# Mutating a nanobody against a Campylobacter CobQ/CobB/MinD/ParA protein

The target is a CobQ/CobB/MinD/ParA nucleotide binding domain-containing protein from Campylobacter.

Target sequence: MIITFSHPKGGVGKSLLAFNYSVYCEKRENPIIIDLDGQHSISNFNKLRVAKSSLKPLNIKTFSSIDELANFLNNVSENQKIIIDTGGFDSSFNRVALTFADKIITPVSDNPVELMRLYDFSQILKEISAAAGRELKALIVLNRIHVSLKNNIVKEQFANVDNFIFLKSIVRDRAKIKYSVTDGLSVFDEKKSLKDSKANSELKELFKEINKI

Starting nanobody, numbered sequentially along the chain: QVQLQESGGGLVQAGGSLRLSCTVSGRIRSPFSIGWFRQAAGKGREFVAAMRLSDGTIYHTDSVKGRFTISKDSAKNTMYLQMNSLKPEDTAVYYCAHFINWDGDLSDFVQLNWGQGTQVTVSS

Predicted complex (target, then binder):
Amino acid sequence: MIITFSHPKGGVGKSLLAFNYSVYCEKRENPIIIDLDGQHSISNFNKLRVAKSSLKPLNIKTFSSIDELANFLNNVSENQKIIIDTGGFDSSFNRVALTFADKIITPVSDNPVELMRLYDFSQILKEISAAAGRELKALIVLNRIHVSLKNNIVKEQFANVDNFIFLKSIVRDRAKIKYSVTDGLSVFDEKKSLKDSKANSELKELFKEINKI
Amino acid sequence: QVQLQESGGGLVQAGGSLRLSCTVSGRIRSPFSIGWFRQAAGKGREFVAAMRLSDGTIYHTDSVKGRFTISKDSAKNTMYLQMNSLKPEDTAVYYCAHFINWDGDLSDFVQLNWGQGTQVTVSS
């Protein structure tokens, strides 16, 4: 099962969710994490995890070439969970990660710059779908949404985009999601007295929805 | 894993014809493209012709257009390259390849597997 976290811009918001998902899956699925991010966000969070905790490190795999990545993904067992955090917009590495994905997770906020680039992402997915001989759809996750926002105009704006599927789960803008990674921790790793129960519940609901689909 | 086995190479006079075969075995996770590259002595590998298996789209380099035809026999899991009107400059080792391409000019492709190659020699 290959799960690719991708957004046309890339960034820490996407990598924060991918890191938390990787930790969520670790105990039951022993995932392999592929960090294609230009900032190396998940790799850096994992370095802090090793330096600042006694928790099991994530199993991060790196590749020296695009052909090595493509051959690995083409030959991996269907039972092995792979979690890919993509890098910059429309690179050959990102196209490989999308091409082999069983699920494409695309976190978006209400930030107009991020929203403008989603139309380009829809076109890239159509090109890859033609090459791969299967329909690729992005599972859109509303992420870093302001806690007071009740109306979701993002879903309405992209209603005519046939290769986007909006997930029901919403992740609010939570300080604990942003700052737990400074200690190499997921939201799930925090001690009981420090847990943000809303952040924990929102991410758990999202990750259950991702695994169910 | 996908395995590719070429056959049908040999010596032929200029103006003659050959048919290359590529037998595909093993499990294909995703079909992508199967096609032919060639390498002349002292030169790099160059694209010749391919088929995108999802929709049957055919690609070929300009120098072989109208002379070479790519086809498949799905029952035999075999790709064919019919080479007509052969020229001495067609002399090369011909490789069957399985690869990913996202555009029609193959300027950006990702190699998945290669065959061992078959020699084609065109005498004047």

All structures and binding changes here are computed predictions, not measurements.

## Round 1: S30Y

S30Y, in CDR1, is predicted to improve binding over the starting design. The serine only grazes target N74, whereas the tyrosine lies against target F100 and R134. An aromatic ring suits both a phenylalanine and the flat face of an arginine, which probably outweighs binder R29 losing contact with F100. This variant becomes the reference, the design on which further mutations are made and judged.

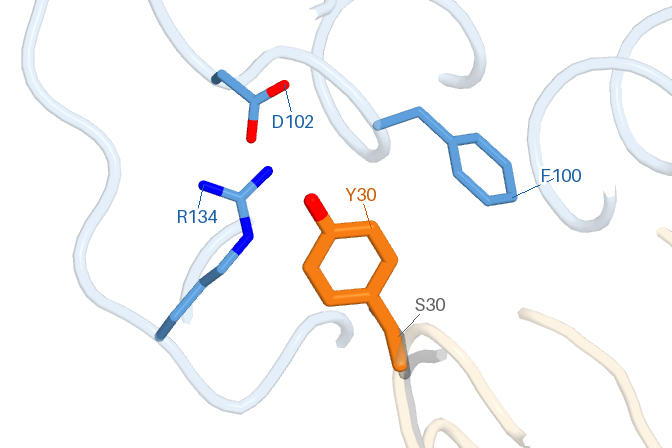
S30Y near target F100 and R134, with the old side chain gray, the new one orange and target residues blue. These views use one predicted model apiece and draw its polar contacts as dashes; the text counts only contacts that most of the models share.

## Round 2: F32R and N113H

Combining F32R in CDR1 with N113H in CDR3 is predicted to impair binding. F32 rests on target T99, F100 and A132; arginine keeps F100 and A132 but loses T99, and binder Y30 comes off F100. The histidine gains a hydrogen bond to target N74. Placing a charge on a largely nonpolar patch is the likely cost, though the two effects cannot be separated. Neither mutation is kept.

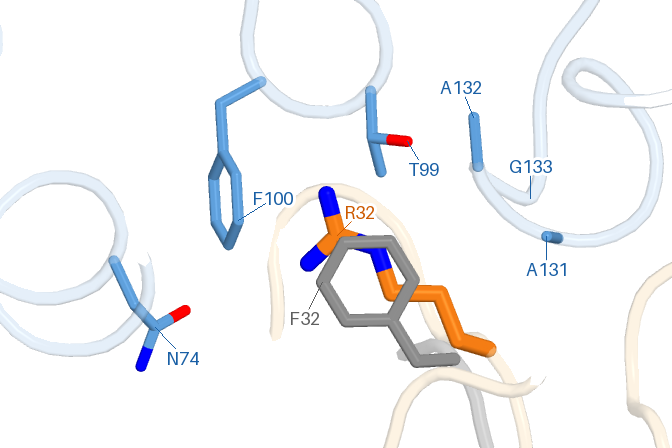
F32R beside target T99, F100 and A132.

## Round 3: Y30E and R52Y

Y30E, together with R52Y in CDR2, is predicted to impair binding severely. In the reference, Y30 meets target F100 and R134, and R52 meets target A130. The variant cannot be placed reliably on the target, so there are no new contacts to interpret. The reference stands.

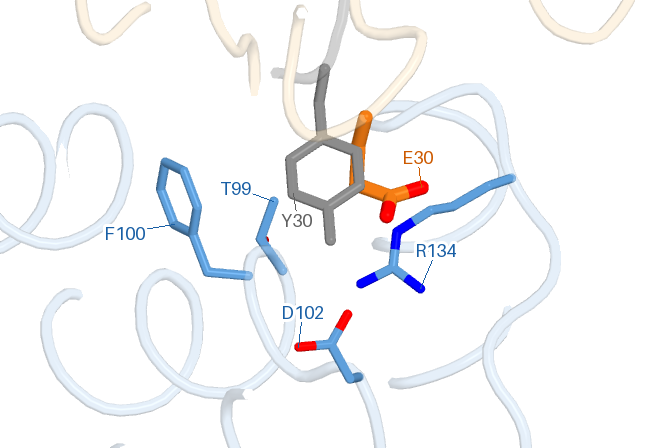
Y30E with target F100, D102 and R134.

## Round 4: I100A

For I100A in CDR3, the prediction is a large impairment of binding. The isoleucine sits against target T99 and F100, while alanine makes no lasting contact, and binder R52 also leaves target A130. New hydrogen bonds, from binder Y30 to the target F100 backbone and binder N113 to target N74, do not compensate. Hydrophobic bulk appears important here, and I100 stays.

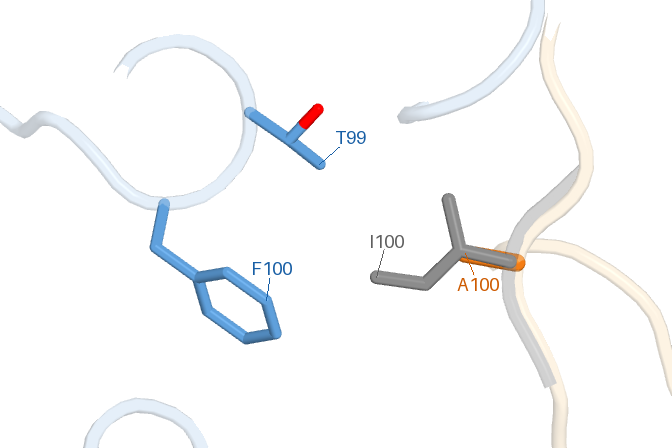
I100A next to target T99 and F100.

## Round 5: G104L and D108L

The CDR3 pair G104L and D108L is predicted to improve binding. Position 108 trades a hydrogen bond to target S92 for close contact with target I66 and S92, while 104 has no steady partner before or after. Elsewhere, binder R29, V110 and L112 gain contacts with target E78, A70 and N71 respectively, and binder W102 loses target I128. Better nonpolar coverage around I66 is a plausible explanation, although neither leucine is tested alone. Both enter the reference.

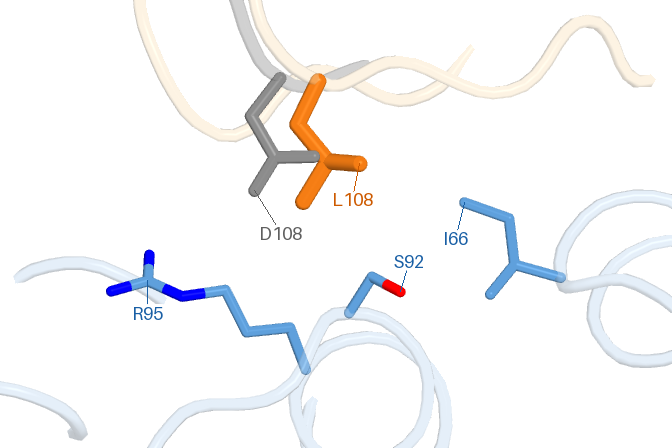
D108L with target I66, S92 and R95.

## Round 6: Y30T and V110G

Y30T with V110G in CDR3 is predicted to impair binding greatly. The reference sets Y30 against target N74 and F100, and V110 against target I66, D67 and A70. Shrinking both side chains may remove support from separate parts of the interface, but no dependable bound arrangement emerges to confirm this. Both mutations are dropped.

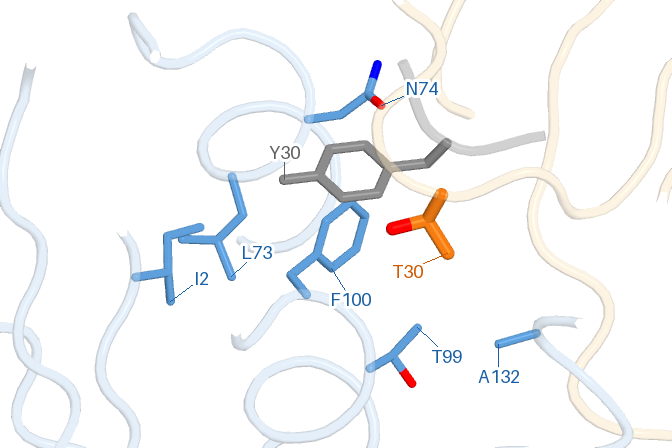
Y30T near target N74 and F100.

## Round 7: Y30R and L108K

Introducing Y30R and L108K is predicted to impair binding sharply. R30 retains contact with target F100, hydrogen-bonds to its backbone and forms a salt bridge with target D102, but it also brings positive charge close to target R134. K108 loses the leucine's contacts with target I66 and S92, and binder V110, Q111 and L112 lose interactions with target A70 and N71. Charge repulsion and a loosened CDR3 could both contribute. The reference is unchanged.

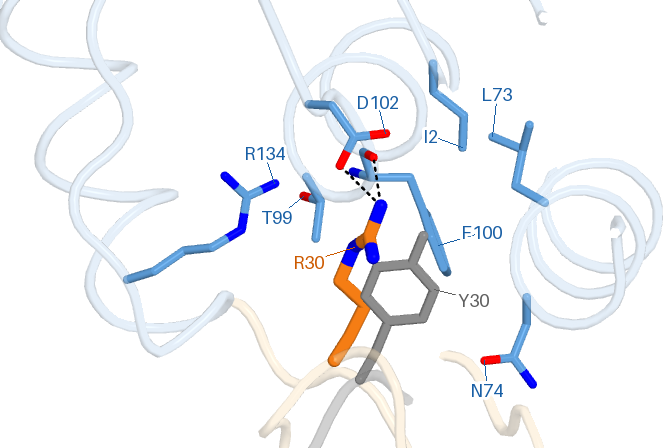
Y30R among target F100, D102 and R134.

## Round 8: V110R

On its own, V110R is predicted to impair binding strongly. Valine fits against target I66, D67 and A70; arginine keeps I66 and forms a salt bridge with D67, but gives up A70. Binder Q1 picks up target N75, yet binder L108 leaves target S92, the Q111 backbone loses its hydrogen bond to target N71, and R29 loses its salt bridge to target E78. The site seems to need a compact side chain more than a complementary charge, so V110 is retained.

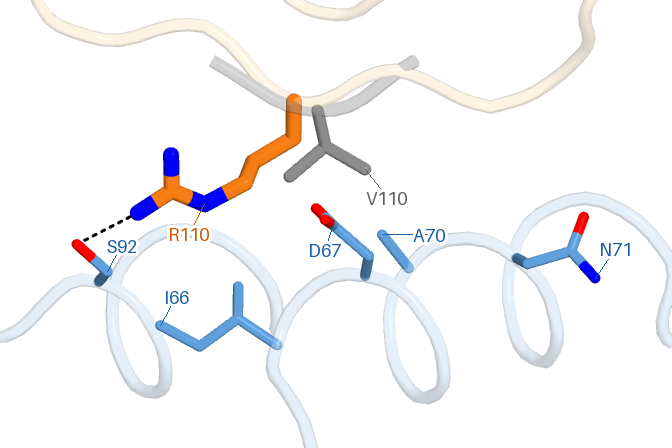
V110R beside target I66, D67 and A70.

## Round 9: R27M, Y30S and S54T

Together, R27M and Y30S in CDR1 and S54T in CDR2 are predicted to impair binding by a wide margin. Binder positions 27 and 29 both lose their salt bridges to target E78, and S30 only skims target N74 and F100, where the tyrosine rested. T54 meets target G133 much as serine does. The damage therefore probably lies in CDR1, though no mutation is isolated. None is carried forward.

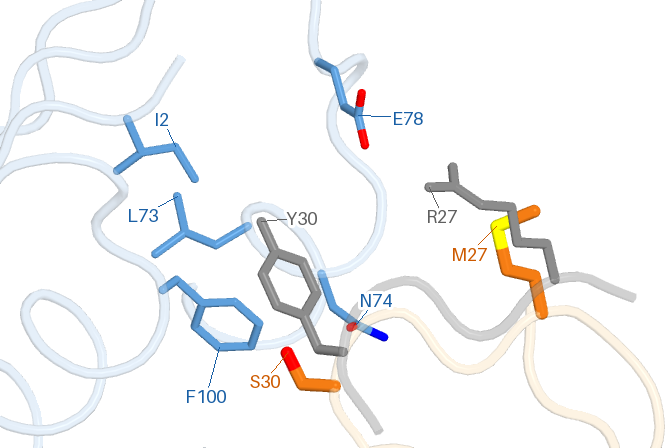
Y30S and R27M with target N74, E78 and F100.

## Round 10: N101A, W102L and D103S

Three adjacent CDR3 mutations, N101A, W102L and D103S, are predicted to improve binding. Where N101 only brushes target A131, alanine settles against it and makes a backbone-to-backbone hydrogen bond with target A132. L102 gives up the tryptophan's contact with A131 and hydrogen bond to target T99, but stays on target R95 and V96 and hydrogen-bonds to R95 through its own backbone. S103 makes only glancing contacts, where aspartate had no steady ones.

Beyond this loop, binder R52 gains a hydrogen bond to the target A131 backbone and contact with target G133, and binder Y30 regains target R134, although binder Q111 and L112 release target N71. Smaller side chains may let the loop seat closer to the end of the target helix. All three mutations join the reference.

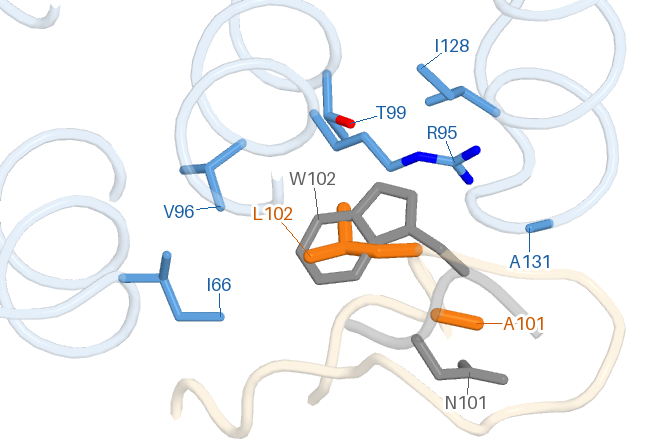
W102L and N101A with target R95, V96, T99 and A131.

## Round 11: Y30D, F32L and S54V

With Y30D, F32L and S54V, binding is predicted to be heavily impaired. D30 loses target F100 and R134, and L32 leaves target T99, F100 and A132. V54 still touches target G133 but lacks the serine's hydrogen bond. The salt bridge from binder R29 to target E78 and the backbone bond from binder A101 to A132 also disappear. Losing both aromatic rings around F100 is the likeliest cause, and the set is discarded.

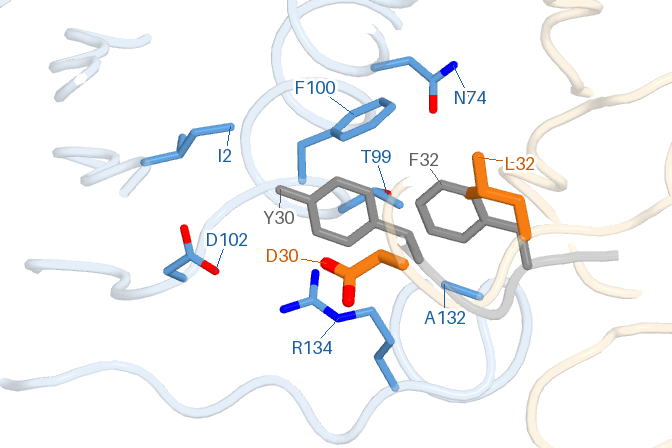
Y30D and F32L near target T99, F100, A132 and R134.

## Round 12: Y30L and L104I

Y30L plus L104I is predicted to impair binding. L30 keeps target F100 but not R134. In the reference, L104 now lies along target E127, A130 and A131, and isoleucine misses E127. The backbone bond between binder A101 and target A132 is lost too. Both replacements are hydrophobic, which suggests that reach and shape also matter. Y30 and L104 remain.

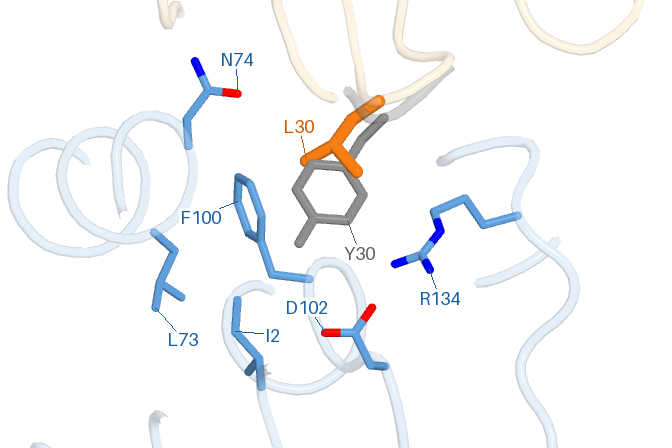
Y30L beside target F100 and R134.

## Round 13: R52S and L104N

Pairing R52S with L104N is predicted to impair binding substantially. R52 hydrogen-bonds to the backbone of target A130 and A131, where a helix end typically offers free carbonyls; serine loses these bonds and scarcely reaches target G133. N104 gains a hydrogen bond to the A131 backbone but gives up the leucine's fit along the helix. Either loss could account for the result, and the reference holds.

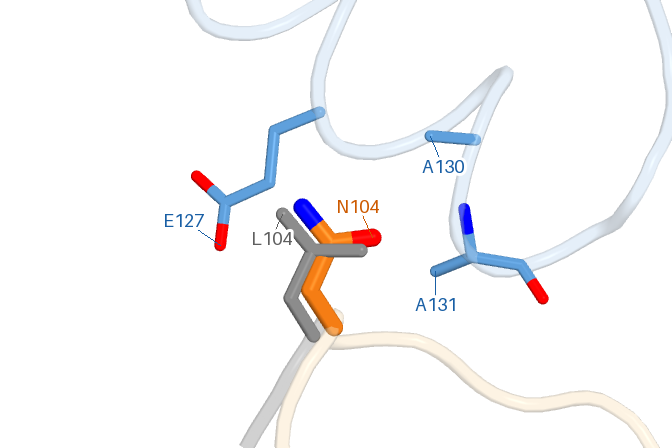
L104N alongside target E127, A130 and A131.

## Round 14: S54A

S54A is predicted to leave binding essentially unchanged. Serine touches target G133 and hydrogen-bonds to its backbone, while alanine makes only faint contact. That bond apparently contributes little, perhaps because water can replace it. The reference keeps S54.

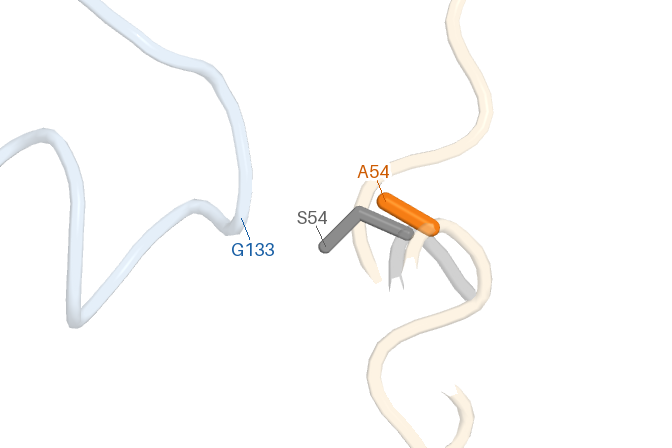
S54A next to target G133.

## Round 15: L102I

L102I is predicted to impair binding. Isoleucine preserves the backbone hydrogen bond to target R95, but its side chain meets target S92 instead of R95 and V96. Binder R52 and A101 also lose their interactions with target A131. Branching nearer the backbone probably disturbs how the loop sits, and L102 is kept.

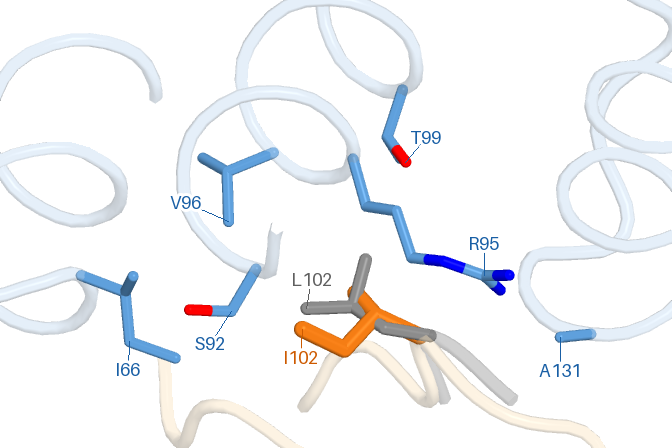
L102I among target S92, R95, V96 and A131.

## What the target wants from a binder

The best design comes from round 10 and carries S30Y, N101A, W102L, D103S, G104L and D108L. It is predicted to bind far better than the start, with a confidently modelled interface.

Final sequence: QVQLQESGGGLVQAGGSLRLSCTVSGRIRYPFSIGWFRQAAGKGREFVAAMRLSDGTIYHTDSVKGRFTISKDSAKNTMYLQMNSLKPEDTAVYYCAHFIALSLDLSLFVQLNWGQGTQVTVSS

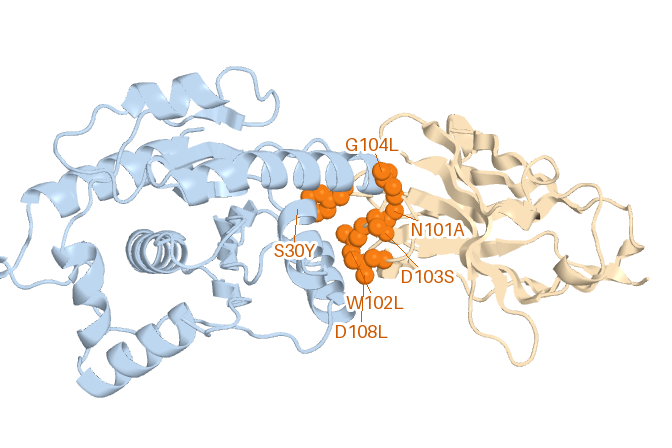
The final complex, with the target pale blue, the binder pale orange and side chains that differ from the start as orange spheres.

The predictions favor surrounding target F100 with aromatic rings at binder positions 30 and 32 and a bulky aliphatic side chain at 100. They favor leucine at 102 against target R95 and V96, and compact valine at 110 against target I66, D67 and A70. Small residues at 101 and 103 and leucines at 104 and 108 are also favored, though only tested in combinations.

Around this core, the favored design places arginines at 27 and 29 beside target E78, and at 52 against the backbone of target A130 and A131, although their individual contributions are untested. Position 54 accepts serine or alanine.

The predictions argue against trimming binder I100, shifting the branch point of L102, stripping the CDR1 aromatics or adding charge at the nonpolar contacts. A new salt bridge or hydrogen bond does not appear to repay the loss of a close hydrophobic fit.